Mutating a minibinder against ribosomal protein L35Ae

The target was fungal ribosomal protein L35Ae.

Target sequence: MSSEQQGHRLYVKGRHLSYQRSKHATNPNTSLVKIEGVDDPKAASFYLGKKVAFVYRAKREVRGSNIRVIWGKVTRPHGNSGVVRAKFRNNLPPKSFGATVRVMLYPSNI

Starting binder sequence: DDDDTEEYLKFAYKILRKLRRRLKEATEQYEEEPSPEIERKIKIIKAQIKEAKDMIREVEGDEQ

Co-folded model of the target and the binder:
Amino acid sequence: MSSEQQGHRLYVKGRHLSYQRSKHATNPNTSLVKIEGVDDPKAASFYLGKKVAFVYRAKREVRGSNIRVIWGKVTRPHGNSGVVRAKFRNNLPPKSFGATVRVMLYPSNI
Amino acid sequence: DDDDTEEYLKFAYKILRKLRRRLKEATEQYEEEPSPEIERKIKIIKAQIKEAKDMIREVEGDEQ
């Protein structure tokens, strides 16, 4: 209900929490993301397979723009509190912990 | 990096084209049979178009 009323947005905000950790190592290719309004694993399952964008400003311009994007994809629920795992094409920098990511709701909602 | 950024821009332009088509369709429906529901749909699509344009402007810049 509430997330459907947010359906006029092209994306929902998420927060980059941390890298996934294994028993022996941190896996920086996979990040934990808290999606706004998602508080349990059933709600999180709606977002499985959705594309995730980390949009940030770099110091140097490339082709006249200093905005950069790293794409990722929601892969699975993590834990029982609605956190998801997202695999990014390039590791998100550690300074992005706590930063906003964009979980795309469009294009299938044409 | 640059490839991901370009893909994000292409993604935003694709969405914008689809939304403009949806707006035209909804506007034609409204002209044939006005209703509050269609009017609300048009407002939503217009807001989505604005958001897609903002996504594009954010990446391309408007320094020109």

All structures and outcomes here were predicted computationally, and none was measured in an experiment.

The first variant was D4L/I15V. Binder Asp4 had hydrogen-bonded to target Trp71 and formed a salt bridge with Arg89, while binder Ile15 touched target Leu10 and Tyr106. The variant scored below the start, which remained the parent sequence. Val15 kept both partners, but Leu4 lost the salt bridge and a hydrogen bond, a plausible cost of removing the carboxylate.

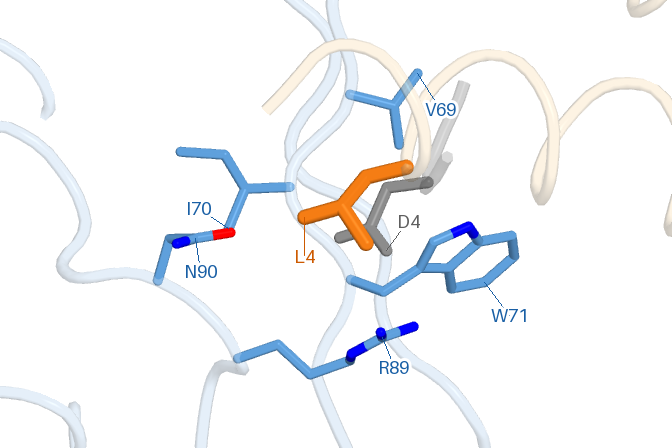
D4L is shown near target Trp71 and Arg89, with the old side chain gray, the new one orange and target residues blue. Each close-up shows one of several predicted models, with close polar atoms joined by dashes; the text follows the consensus of the predictions, so the two can differ.

D1S/F11Y changed Asp1, which grazed target Val69, and Phe11, which rested on target Trp71, Met104 and Pro107. The modelled interface improved, and this became the parent sequence. Ser1 made a backbone hydrogen bond with target Val69, binder Asp2 paired with target Arg68, and the new tyrosine stayed on Trp71 and Met104. A better anchored N-terminus may have helped, though neither mutation was tested alone.

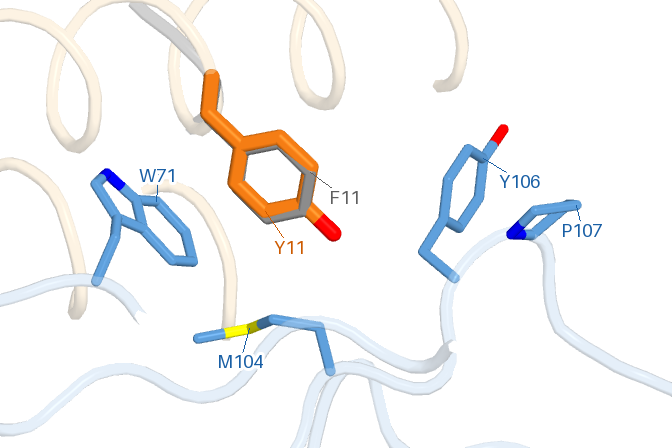
F11Y is shown with target Trp71, Met104, Tyr106 and Pro107.

I15R/E51L replaced Ile15, on target Leu10 and Tyr106, and Glu51, which hydrogen-bonded to the Leu10 backbone. It scored level with the parent sequence and was not kept. Arg15 touched only Tyr106, Leu51 lay against target Arg9 and Leu10, and binder Gln48 switched hydrogen-bond partners, so gains and losses may have cancelled.

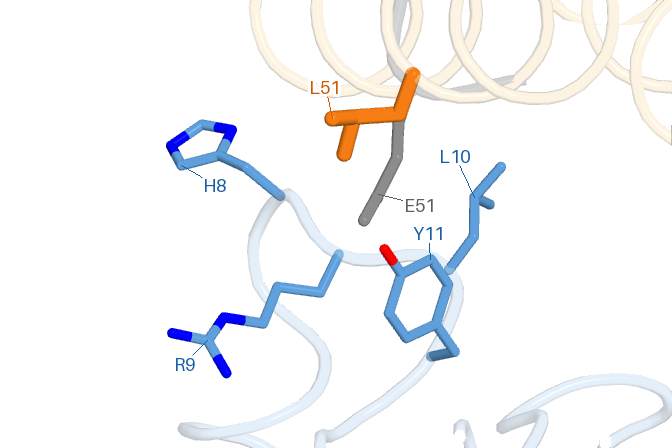
E51L is shown with target His8, Arg9, Leu10 and Tyr11.

I38N/E39K altered two residues in the binder's second helix that had no lasting contact with the target. The prediction hardly moved, and the parent sequence stayed. Neither new side chain engaged the target, which probably explains the result.

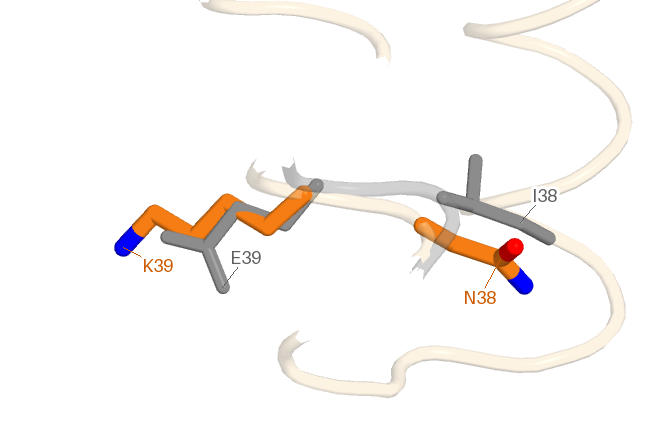
I38N and E39K are shown, with no target residue close enough to draw.

In T5D/E7Y/E51Y, the original Thr5 and Glu51 had hydrogen-bonded to the target backbone at Val69 and Leu10, respectively, and Glu7 had formed salt bridges with target Lys51 and Arg89. The variant scored far below the parent sequence and could not be placed reliably on the target. Disturbing several polar anchors together may have been too much.

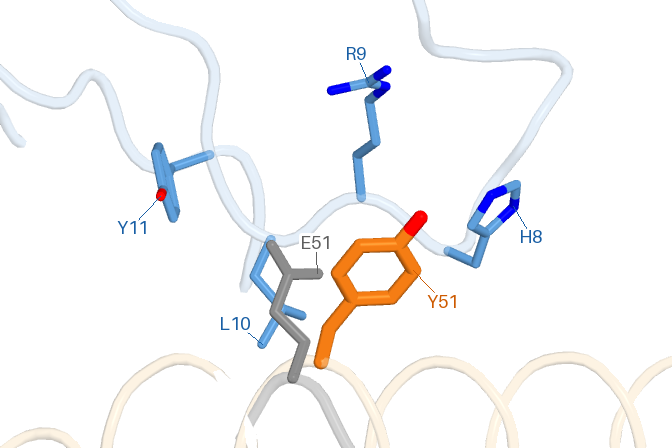
E51Y is shown with target His8, Arg9, Leu10 and Tyr11.

E7Q/Y11L removed the charge facing target Lys51 and Arg89 and the ring lying on target Trp71 and Met104. It was expected to make little difference and was set aside. Gln7 still hydrogen-bonded to Arg89 and Leu11 still touched Trp71, suggesting that neither the charge nor the ring was essential.

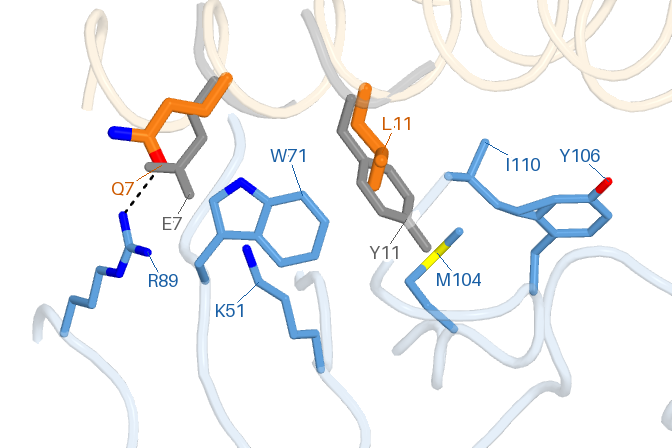
E7Q and Y11L are shown with target Lys51, Trp71, Arg89 and Met104.

Q48I/E58S replaced Gln48, hydrogen-bonded to the backbone of target His8, and Glu58, paired with target Arg102. The modelled interface deteriorated sharply. Ile48 still touched target His8 and Leu10 but had no amide for hydrogen bonding, and the short, neutral Ser58 scarcely reached Arg102. Either loss could have been responsible.

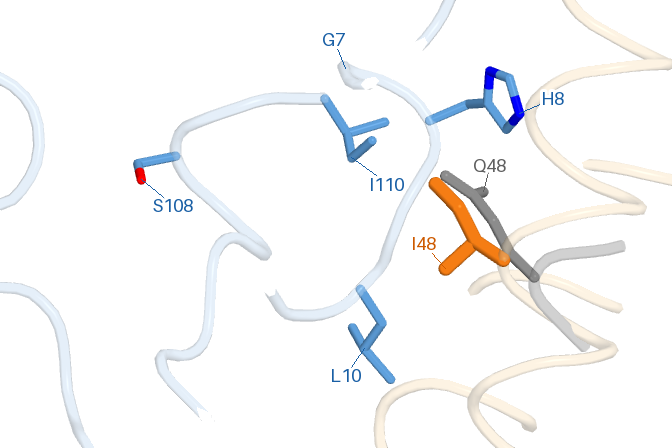
Q48I is shown with target Gly7, His8 and Leu10.

E6F/E7N changed Glu6, which only brushed target Arg63, and Glu7, the partner of target Lys51 and Arg89. The pair was expected to hurt. Phe6 settled against Arg63, but Asn7 lost the salt bridges and made only marginal contact. Since glutamine had been tolerated here, asparagine may simply have been too short.

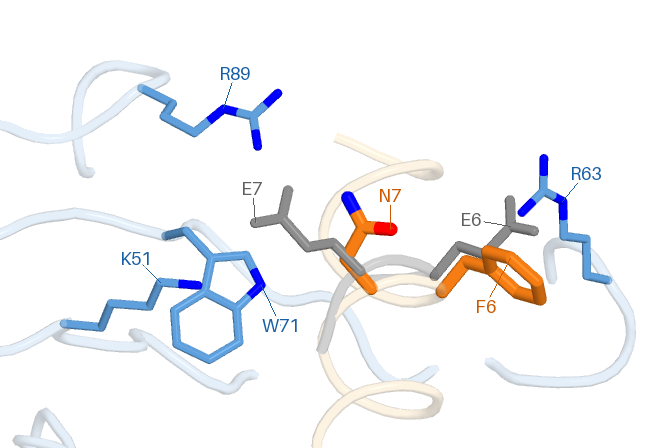
E6F and E7N are shown with target Lys51, Arg63, Trp71 and Arg89.

L19Y/E58Y put tyrosines in place of Leu19, on target Tyr106, and Glu58, opposite target Arg102. It scored far below the parent sequence. Tyr19 stayed on Tyr106, while Tyr58 lay against target Val55 and Ile67. The added packing apparently could not make up for the lost salt bridge, although binder Gln48 also lost its bond to target His8.

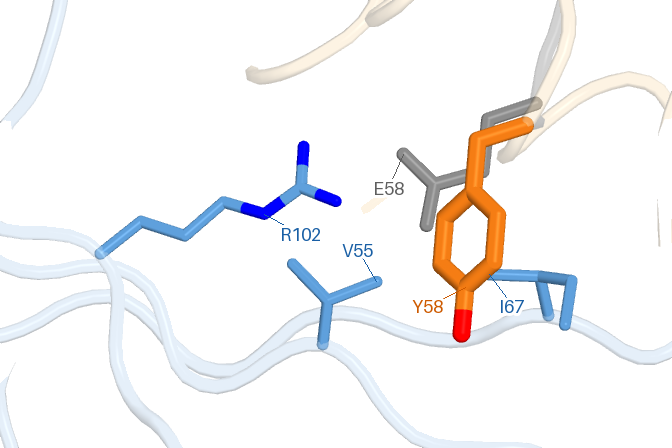
E58Y is shown with target Val55, Ile67 and Arg102.

Y8K/I15M changed Ile15, on target Leu10 and Tyr106, along with binder Tyr8, which nestled among target Ala53, Val55, Val69, Trp71 and Met104 and hydrogen-bonded to Arg102. The mutations were expected to hurt badly. No dependable bound structure emerged, but a charged lysine would probably be a poor match for that largely nonpolar patch of the target's strands.

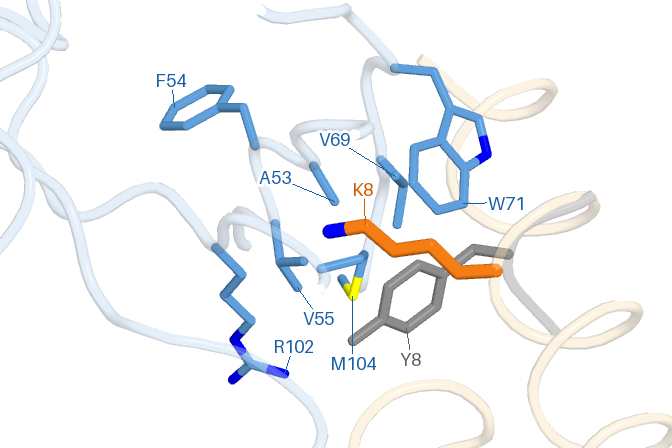
Y8K is shown near target Val55, Trp71 and Met104, with the variant overlaid on the earlier design's pose.

D2L/V59A replaced Asp2, paired with target Arg68, and Val59, whose backbone hydrogen-bonded to target Ser65. The result was about even, so the parent sequence was retained. Leu2 traded the salt bridge for packing against target Val62 and Arg68. Ala59 kept the hydrogen bond, presumably because it did not depend on the side chain.

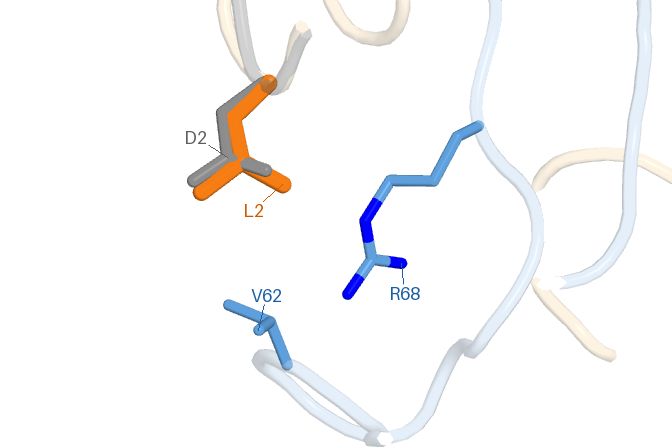
D2L is shown with target Val62 and Arg68.

I15L/K18M/L19F changed the binder residues around target Tyr106, which Ile15 and Leu19 had leaned on and Lys18 had barely reached. The modelled interface improved, and all three mutations entered the parent sequence. Leu15 and Met18 each touched target Tyr106 and Ile110, Phe19 spanned target Leu10 and Tyr106, and binder Lys14 also reached Ile110. Together they seemed to give these target loops a broader hydrophobic surface to rest on.

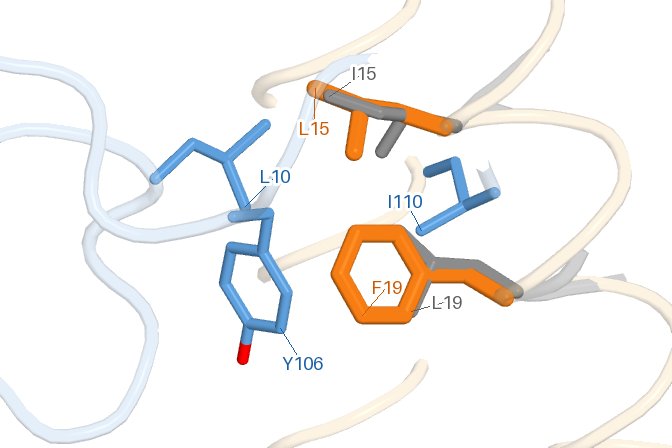
I15L and L19F are shown with target Leu10, Tyr106 and Ile110.

A52M/E58Q enlarged Ala52, which skimmed target Leu10, and neutralized Glu58, the partner of target Arg102. It scored far below the new parent sequence. Met52 packed against Leu10 and Gln58 hydrogen-bonded to Arg102, but the salt bridge was gone, and binder Tyr8 lost contact with target Val55. Because glutamine closely matches glutamate in shape, this pointed to the charge at position 58, though methionine's bulk could also have contributed.

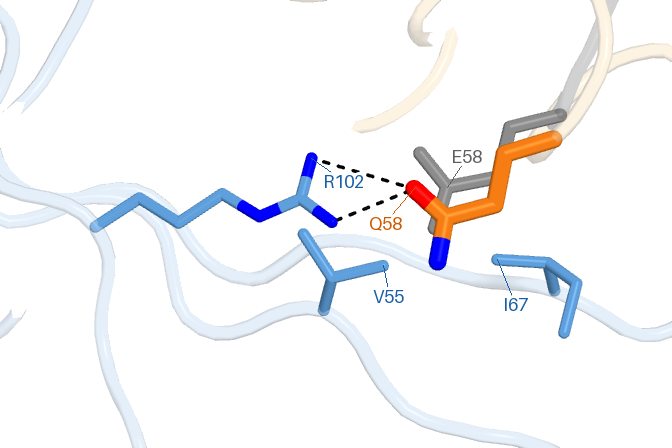
E58Q is shown with target Val55, Ile67 and Arg102.

E6K/L15P/R17L replaced Leu15, on target Tyr106 and Ile110, plus two residues without stable target contacts. The modelled interface deteriorated. Lys6 sat near the likewise positive target Arg63, and binder Ser1 and Asp4 lost hydrogen bonds. Pro15 touched target Leu10, Tyr106 and Pro107, but proline lacks the backbone NH that helices rely on, so both helix strain and repulsion were plausible causes.

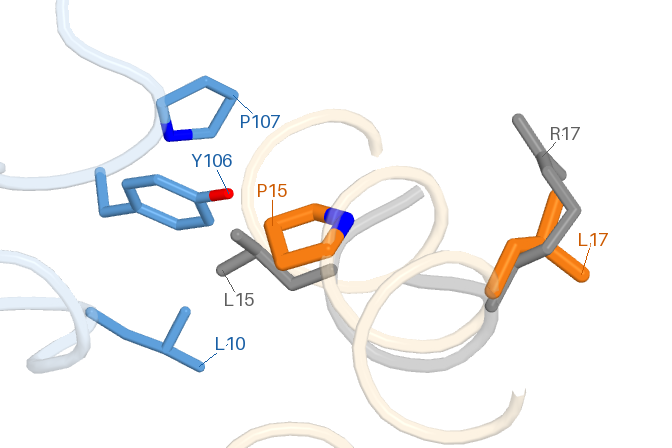
L15P and R17L are shown with target Leu10, Tyr106 and Pro107, with the old binder overlaid on the new pose.

A47L/E51I changed Ala47, against target His8, and Glu51, which touched target Arg9 and hydrogen-bonded to Leu10. It scored above the parent sequence and replaced it. Both new side chains met His8, Ile51 also touched Leu10, and binder Met55 regained contact with target Tyr11. Fuller nonpolar packing probably outweighed the lost hydrogen bond, although the earlier variant with Leu51 had brought no net gain.

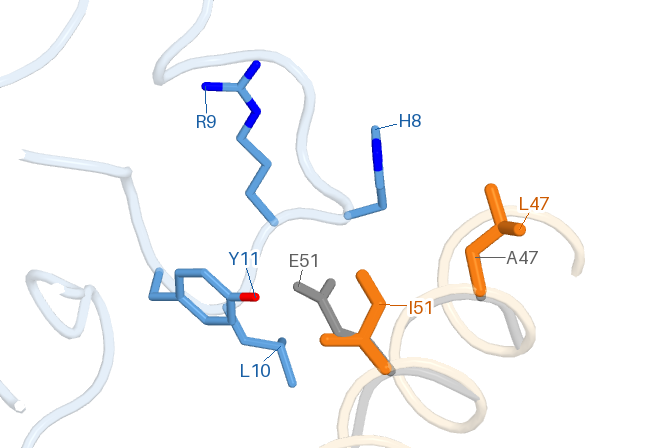
A47L and E51I are shown with target His8, Arg9, Leu10 and Tyr11.

In K14R/E25M/E60K, Lys14 had rested on target Ile110, Glu25 had lacked a regular partner, and Glu60 had grazed target Arg63 and Ser65. The variant scored about the same and was not adopted. Arg14 added a hydrogen bond to the backbone of target Ser108, while Met25 and Lys60 made no lasting contact. The contacts did not explain why the extra bond brought no benefit.

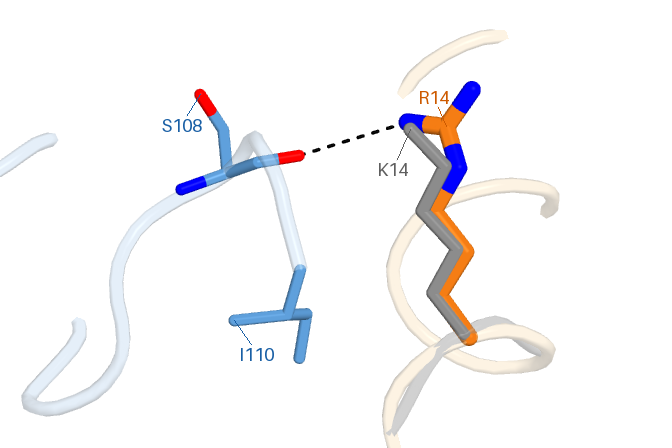
K14R is shown with target Ser108 and Ile110.

Y8H/L47R replaced binder Tyr8, in the nonpolar patch around target Trp71, and binder Leu47, on target His8. The mutations were expected to hurt and were dropped. Arg47 kept its contact, but the new histidine touched only target Val69 and Trp71 and lost the hydrogen bond to Arg102. Its smaller, more polar ring probably covered the patch less well.

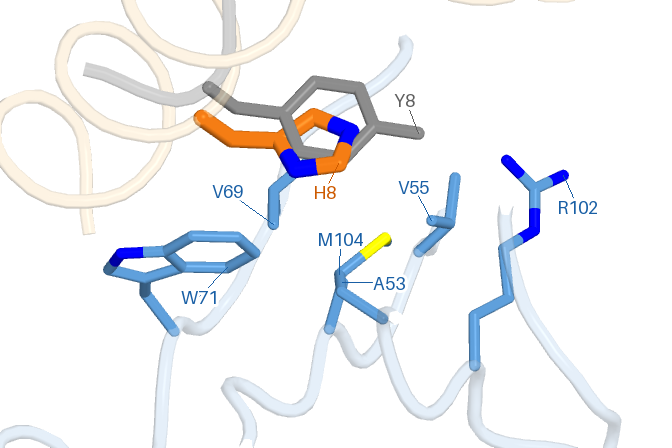
Y8H is shown with target Ala53, Val55, Val69, Trp71, Arg102 and Met104.

The best design carried D1S/F11Y/I15L/K18M/L19F/A47L/E51I. It scored far above the start, and its interface was predicted with confidence.

Final binder sequence: SDDDTEEYLKYAYKLLRMFRRRLKEATEQYEEEPSPEIERKIKIIKLQIKIAKDMIREVEGDEQ

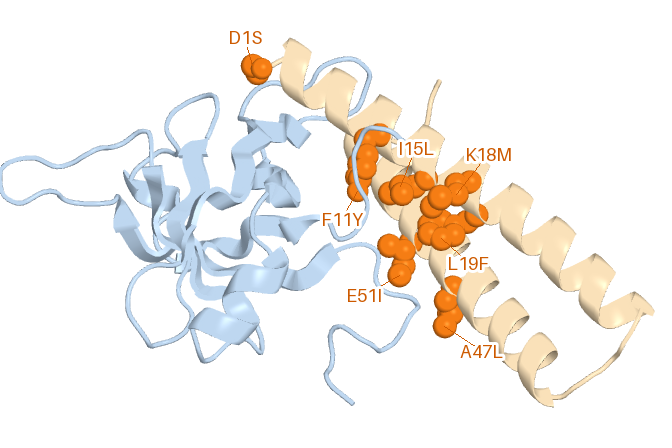
The final complex is shown with the target pale blue, the binder pale orange and the mutated side chains as orange spheres.

Against the target's strands, the predictions favored keeping binder Tyr8 in the nonpolar patch and binder Glu58 opposite target Arg102. Every variant that changed either scored lower, though each carried another mutation. Polar contacts completed this side: binder Ser1 and Thr5 with target Val69, binder Asp4 with target Trp71 and Arg89, and a glutamate or glutamine at position 7 long enough to reach Arg89.

Against the target's loops, the predictions favored hydrophobic side chains: binder Leu15, Met18 and Phe19 around target Tyr106, and binder Leu47 and Ile51 by target His8, with binder Tyr11 and Gln48 supplying hydrogen bonds. They argued against lysine or histidine at binder position 8, losing the negative charge at 58, a short side chain at 7, proline within the first helix and a positive charge beside target Arg63. Mutations away from the interface offered no evident gain.